The starting design is a 72-residue minibinder whose two helices lie across a largely helical face of lysozyme from Lampyrinae fireflies.

Target sequence: MLKHVLLFVLFNLFYTSTLSKKFDIPVSVRCINCICQAATACNSKDGCRGETCGPFGISREYWIQSGRPTVNRLKPDDPESFLKCANDFYCSYFAIQKYMEKNTRDCNGDSKIDCDDFVAIHKLGRENCTQQLPESYAERYDYCQSVISD

Starting binder sequence: NEEAEKIIKTMDKLFEKFEEKMEKLEEKEEGEGDDDDDEIDEEYRKFMQSIREQLSELFKKLNALYKEKKKQ

Modelled complex:
């Protein structure tokens, strides 16, 4: 009896320790910063340009697919939840991570999943991420990459 | 380049601290019979406010670095 309980406890401690590593953040912090630069030049000014809001330029549909993360314990159905999340660096970072968990794709055909794919998915969506990025979006992304260096 | 690298490493550490804190808060919620959800909620709010402030400052520093490098 006692030996089986001890083995079970040790087994669970070992598994929880190895399984506690984070596997659900597909987008590196480097990439997050370059998505920010591509989308808005990382402008922290609150507000929206058309249907996209915040420093990462996310839409309500994007936010819904990310699982509707919120700030200040707002309910997802609160009419302010999308806007407040999109304008918060952390909430929108989390939304990007959750969005990419569900929408990762090799967009440029190089058999790799990296920031080139994430920035395309972020701007164009998974379905259209093989299309060419708008010129200014691509220019800000490329410049950010040159400053940060992979 | 080196300045950007340091800022990014600081952001990585900040996100690691957040993950650790969220794991601890989830453990308290799940099964230990925590006796005051308001106390956990206040701890969460204070922690999240601190994270938001630090992250905002780090993004501002990195954005300033990008603007400085662009002038060169």
């Amino acid at each position: 009896m006692l030996k089986h309980v001890l083995l079970f406890v040790l087994f669970n401690l070992f598994y929880t320790s190895t399984l506690s590593k984070k596997f659900d953040i597909p987008v590196s912090v480097r990439c997050i910063n370059c998505i920010c630069q591509a989308a808005t030049a990382c402008n922290s000014k609150d507000g929206c340009r058309g249907e996209t809001c915040g420093p990462f330029g996310i839409s309500r549909e994007y936010w819904i697919q990310s699982g509707r993360p919120t700030v200040n314990r707002l309910k997802p159905d609160d009419p302010e939840s999308f806007l407040k999340c999109a304008n918060d660096f952390y909430c929108s970072y989390f939304a990007i991570q959750k969005y990419m968990e569900k929408n990762t794709r090799d967009c440029n055909g190089d058999s790799k999943i990296d920031c080139d794919d994430f920035v395309a998915i972020h701007k164009l969506g998974r379905e259209n991420c093989t299309q060419q990025l708008p010129e200014s979006y691509a220019e800000r992304y490329d410049y950010c990459q040159s400053v940060i260096s992979d | 380049n080196e300045e950007a690298e340091k800022i990014i490493k600081t952001m990585d550490k900040l996100f690691e601290k957040f993950e650790e804190k969220m794991e601890k808060l989830e453990e308290k919620e799940e099964g230990e019979g925590d006796d005051d959800d308001d106390e956990i909620d206040e701890e969460y709010r204070k922690f999240m406010q601190s994270i938001r402030e630090q992250l905002s400052e780090l993004f501002k520093k990195l954005n300033a670095l990008y603007k400085e490098k662009k002038k060169q």

Target residues are always identified as such, and all others belong to the binder. Helix 1 rests I8 and F15 on target V29, while helix 2 sets L55 and F59 against target F89 and Y66 against target V147. Every structure and outcome here is computed, not measured.

The first step is N63I, which replaces a helix 2 residue hydrogen-bonded to target Q37. Here the mutation lowers predicted binding, so the starting design remains the running best. The variant cannot be placed reliably, but the likely cost is the hydrogen bond, which an isoleucine side chain cannot form.

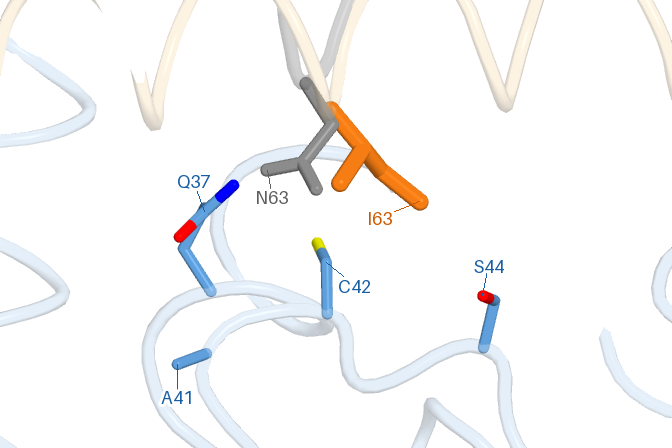
N63I near target Q37 and C42, with the old side chain gray, the new one orange and target residues blue. These views use one predicted model apiece and draw its polar contacts as dashes; the text follows the consensus of the predictions, so the two can differ.

M48Y changes a helix 2 methionine resting on target Y90. The predicted outcome is a gain of affinity, and the mutation is kept. Y48 lies against target V71 and D88 and hydrogen-bonds to the latter, so a ring with a polar tip seems to suit this partly charged patch.

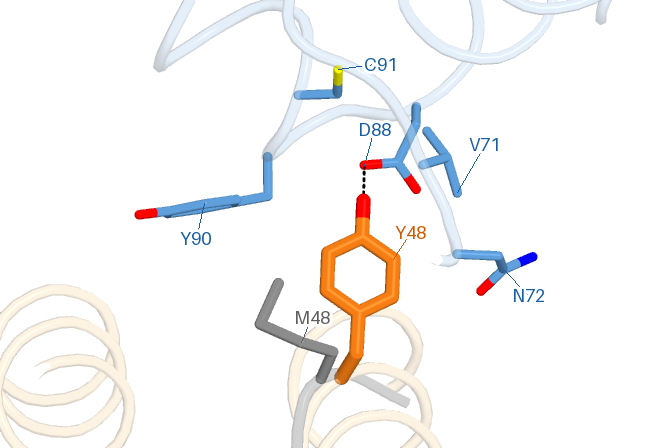
M48Y beside target V71, D88 and Y90.

E5R and M11Q alter helix 1, where E5 forms a salt bridge with target R30 and M11 touches target V29. This form is predicted to perform better than the running best and replaces it. R5 hydrogen-bonds to the backbone of target I148, S149 and D150, while Q11 keeps the old contact and bonds to target N33. Either residue's new bonds could explain the gain.

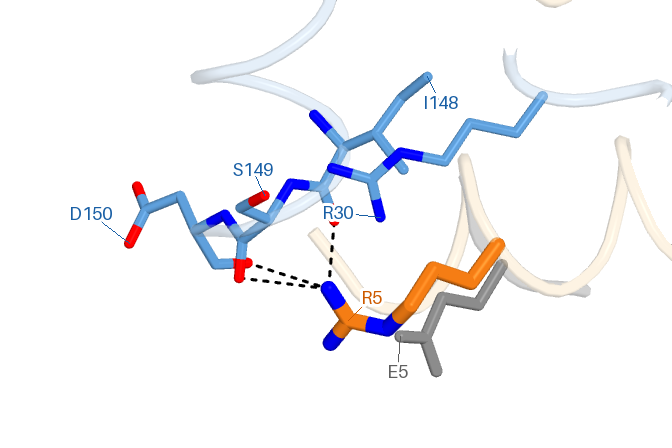
E5R with target R30 and I148 to D150.

E29R and Y44A change one residue on each helix: E29 pairs with target R73, and Y44 leans on target N72 and R73. Grafting them onto the running best loosens its modelled grip, so both are dropped. Neither new residue holds a lasting contact. Arginine probably repels target R73, and alanine is likely too short to reach it.

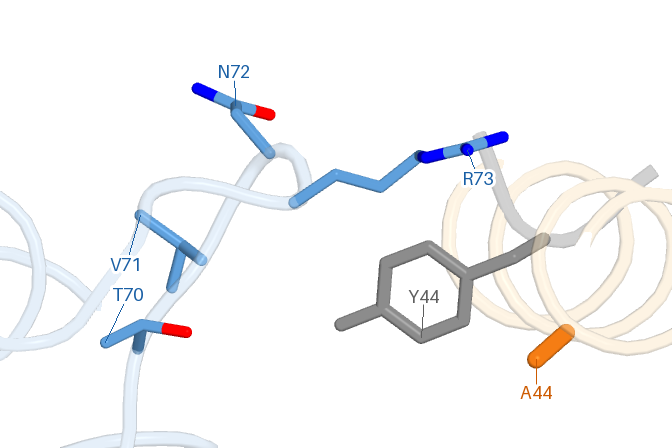
Y44A near target N72 and R73.

Next come E19D, at a helix 1 residue hydrogen-bonded to target Y90, and I51E, at a helix 2 position with no stable contact. Here the pair raises predicted binding and is carried forward. D19 bonds to both target Y90 and Y93 and touches target F23, while M22 and E23 gain contacts nearby. E51 remains unengaged. The shorter acid may let helix 1 settle closer, though its effect is not isolated.

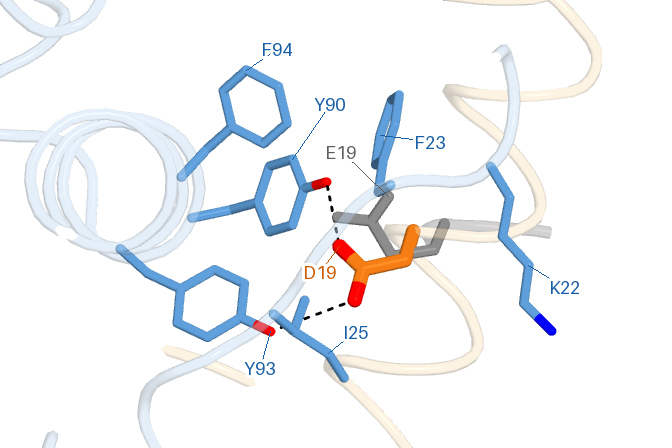
E19D among target F23, Y90 and Y93.

Y44F and R52H change helix 2 residues that, respectively, hydrogen-bond to the backbone of target N72 and form a salt bridge with target D88. The prediction is a loss of affinity, and neither is kept. H52 still bonds to target D88 and reaches target F89, but F44 loses its hold. The missing hydroxyl, the missing charge or both may be responsible.

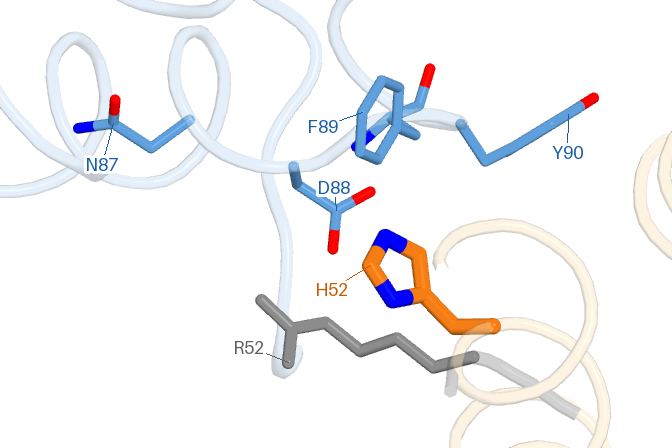
R52H beside target D88 and F89.

S56D replaces a helix 2 serine lying against target F89. This form is predicted to perform on a par with the running best, which stands. D56 only grazes the ring, suggesting that this contact matters little.

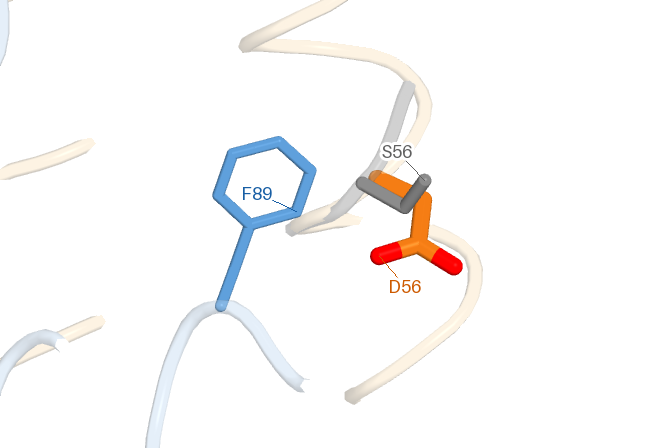
S56D next to target F89.

N1L and Y66M affect opposite ends of the chain. N1 makes backbone hydrogen bonds with target V147 and D150, and Y66 covers target Q37, C144 and V147. Adding both greatly loosens the modelled grip, and they are discarded. M66 keeps the tyrosine's partners, but L1 loses its bonds, as R5 does with target I148 and S149. The hold on the target's tail probably suffers, and methionine may also pack less fully.

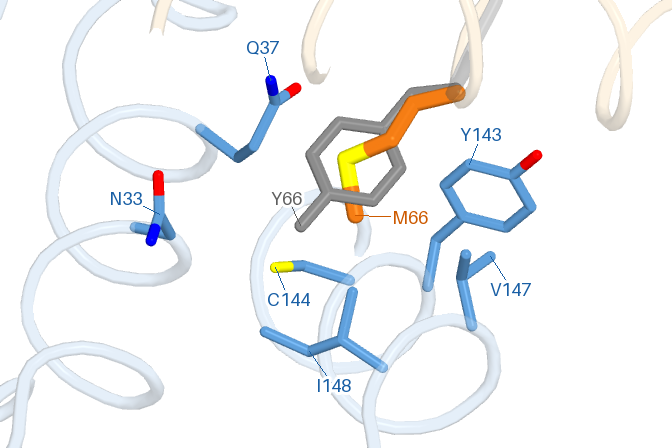
Y66M against target Q37, Y143, C144 and V147.

R5D reverses the charge of the arginine bonded to that tail. Here the mutation lowers predicted binding, so R5 stays. D5 forms a salt bridge with target R30, but the tail bonds from both positions 1 and 5 disappear. They appear to be worth more than the bridge.

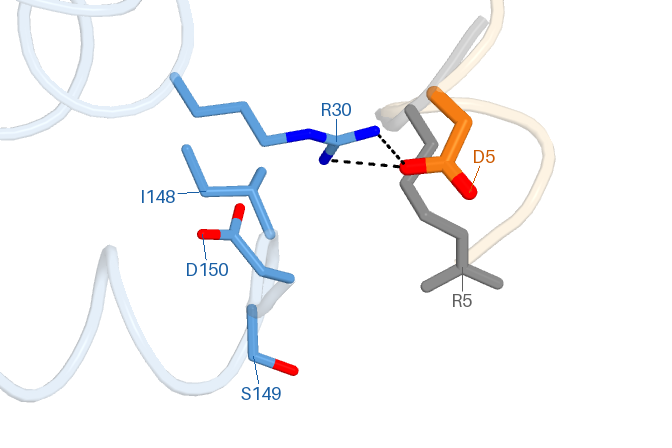
R5D with target R30 and I148 to D150.

F15Q and E23S alter helix 1, where F15 nestles among target V29, Y90 and Y93 and E23 lies along target K21 to F23. The predicted outcome is a large loss of affinity, and both are rejected. No dependable placement emerges. A polar amide in a hydrophobic patch is a plausible cause, but E23S may contribute.

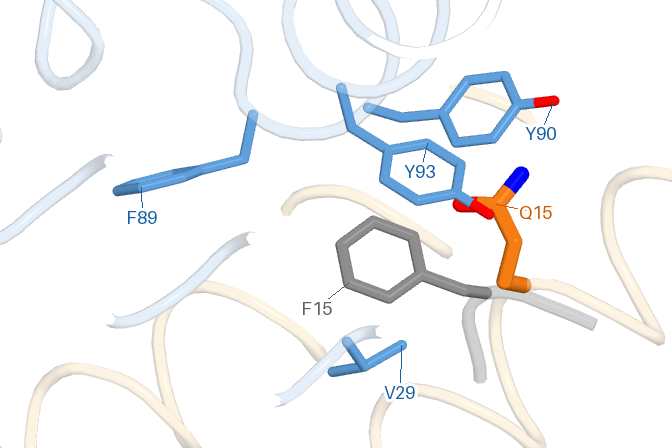
F15Q, overlaid on the earlier design's pose, near target V29, Y90 and Y93.

D19F replaces the acid bonded to target Y90 and Y93, while F59V shrinks a ring touching target I32, C42, F56 and F89. This form is predicted to perform far worse than the running best and is set aside. F19 finds aromatic neighbors but cannot make the hydrogen bonds, and V59 reaches only target F89. Lost bonds and an underfilled pocket could both matter.

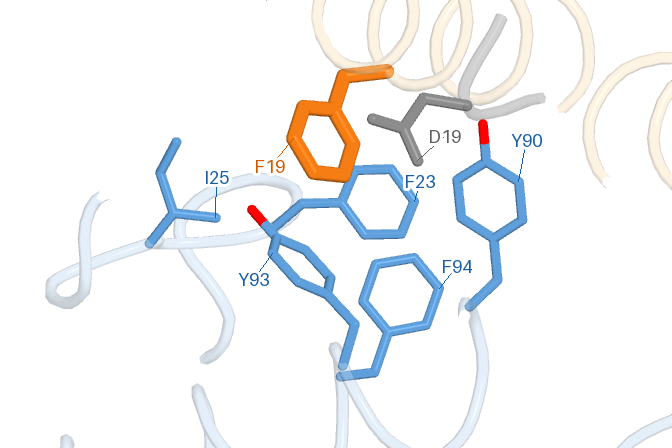
D19F among target F23, Y90, Y93 and F94.

M22Y and R52Y replace a helix 1 methionine on target F23 and Y90 and the arginine paired with target D88. Grafting them on leaves the modelled grip about the same, and neither is adopted. Y22 additionally reaches target F94, and Y52 trades the salt bridge for packing and a bond to the backbone of target F89. These gains may be offset by lost bonds, including those to target N72 and R73.

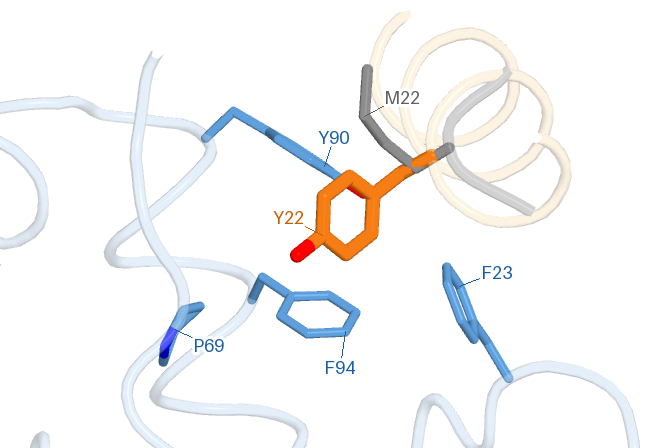
M22Y beside target F23, Y90 and F94.

N1S and S56N change the terminal residue bonded to target V147 and D150 and the serine on target F89. Here the pair raises predicted binding and joins the running best. S1 adds a backbone bond to target I148, whereas N56 hardly meets the target. A closer fit at the tail seems the likelier cause, although neither mutation is tested alone.

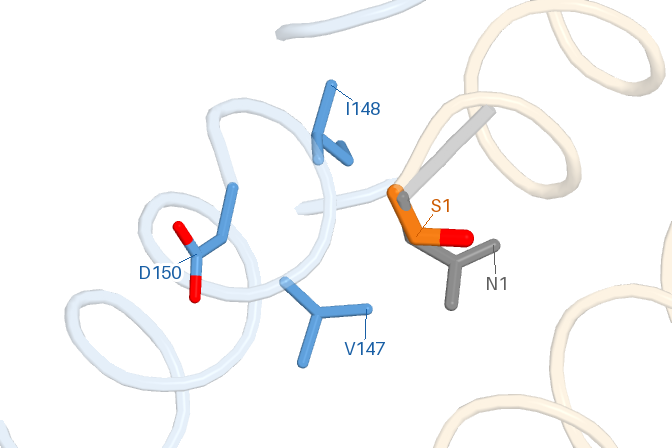
N1S with target V147, I148 and D150.

L55M and L62F alter helix 2, where L55 sits on target F89 and Y90 and L62 on target N33. The prediction is a large loss of affinity, so both leucines stay. F62 extends to target C144 and I148, the binder shifts, M55 leaves target F89, and D19 loses its tyrosine bonds. The larger ring may be levering the binder out of place.

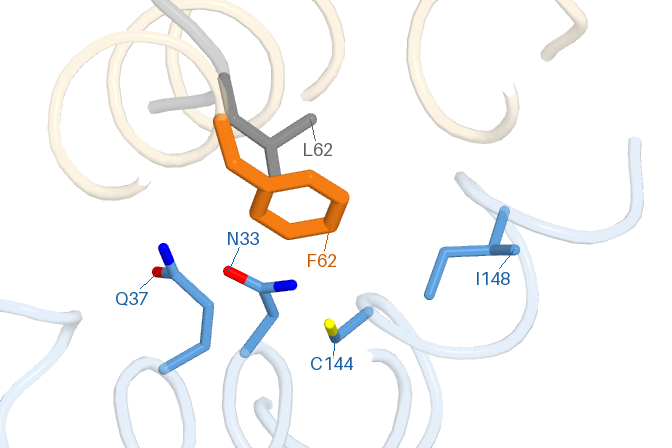
L62F near target N33, C144 and I148.

F15L trims the ring on target V29, Y90 and Y93, while L62F again enlarges the leucine on target N33. This form is predicted to perform far worse than the running best and is dropped. The binder moves again, L15 misses target Y93, and S1 loses its tail bonds. F62 now lies toward target Y143 and V147, perhaps because it cannot fit the leucine's site.

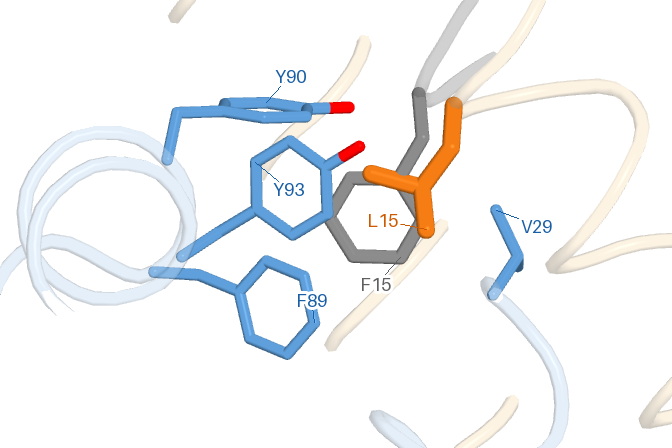
F15L near target V29, Y90 and Y93.

R45E changes a helix 2 residue with no lasting contact, and L55M the leucine on target F89 and Y90. Grafting them on loosens the modelled grip, so neither is kept. M55 retains both partners, yet D19 again loses its tyrosine bonds. Methionine may disturb packing around target Y90, though the charge reversal could also matter.

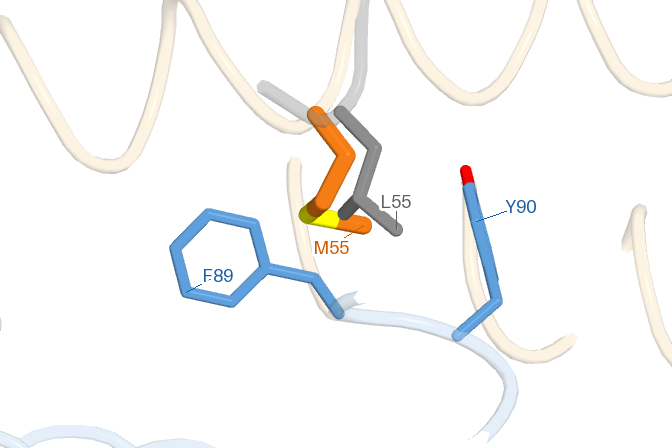
L55M against target F89 and Y90.

F15L, at the ring on target V29, Y90 and Y93, now accompanies Q49E, at an unengaged helix 2 position. The predicted outcome is essentially no change in affinity, and the running best stands. L15 keeps the same partners and E49 finds none. Leucine thus appears adequate here, which points to L62F in the earlier pairing.

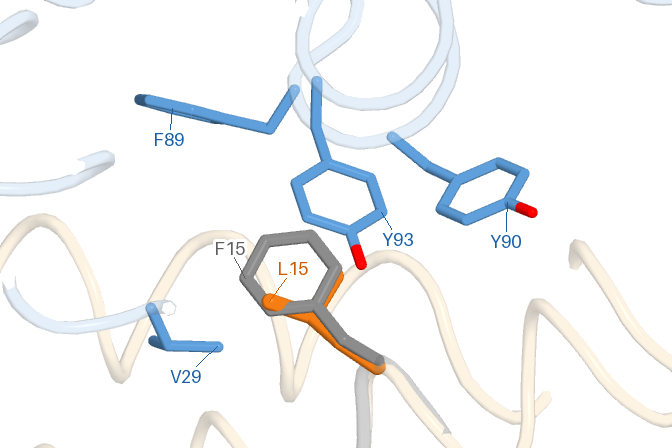
F15L among target V29, F89, Y90 and Y93.

I8V shortens a helix 1 residue touching target V29, R30 and I148, and L62F replaces the leucine on target N33. This form is predicted to perform far worse than the running best and is rejected. V8 loses target V29, F62 moves to target Q37, C144 and V147, and S1 loses its tail bonds as the binder shifts. Every variant containing F62 is displaced, which implicates its bulk, although it never appears alone.

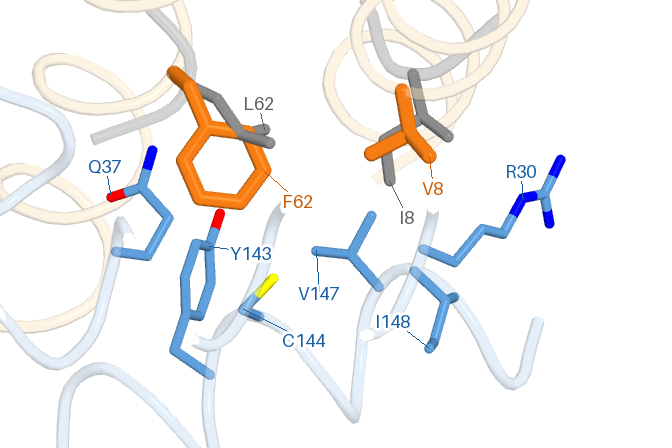
I8V and L62F, with the old binder overlaid on the new pose, near target R30, Q37, C144, V147 and I148.

The best design overall carries N1S, E5R, M11Q, E19D, M48Y, I51E and S56N. It is predicted to bind far better than the starting design, through a confidently modelled interface.

Final sequence: SEEARKIIKTQDKLFEKFDEKMEKLEEKEEGEGDDDDDEIDEEYRKFYQSEREQLNELFKKLNALYKEKKKQ

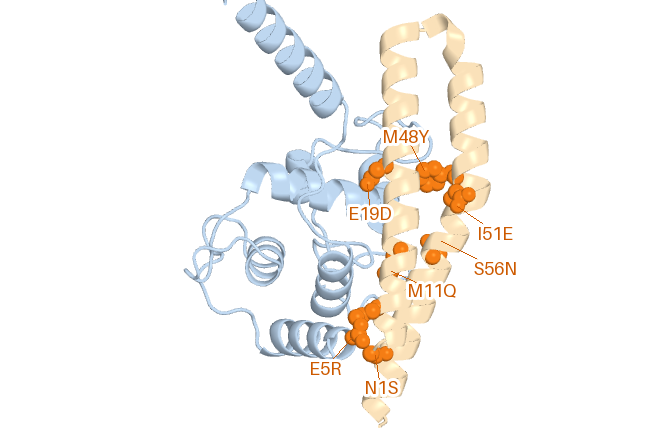
The final complex, with the target pale blue, the binder pale orange and side chains that differ from the start as orange spheres.

Against this target, the predictions favor a hydrophobic center: I8 and either phenylalanine or leucine at 15 over target V29, L55 and F59 around target F89, and a leucine-sized side chain at 62, with Y66 beyond it. Around that center they favor well-placed polar groups. S1 and R5 hold the backbone of the target's tail, Q11 and N63 meet target N33 and Q37, and a short acid at 19 links target Y90 and Y93. Y48 engages target D88, while E29 and Y44 flank target R73. Position 56 appears tolerant of small polar residues.

The predictions disfavor an acid at 5 and isoleucine at 63. On the less direct evidence of paired mutations, they also disfavor phenylalanine at 62, methionine at 55, a polar residue at 15, a small one at 59, hydrophobic replacements at 1 or 19, and loss of the tyrosine at 44.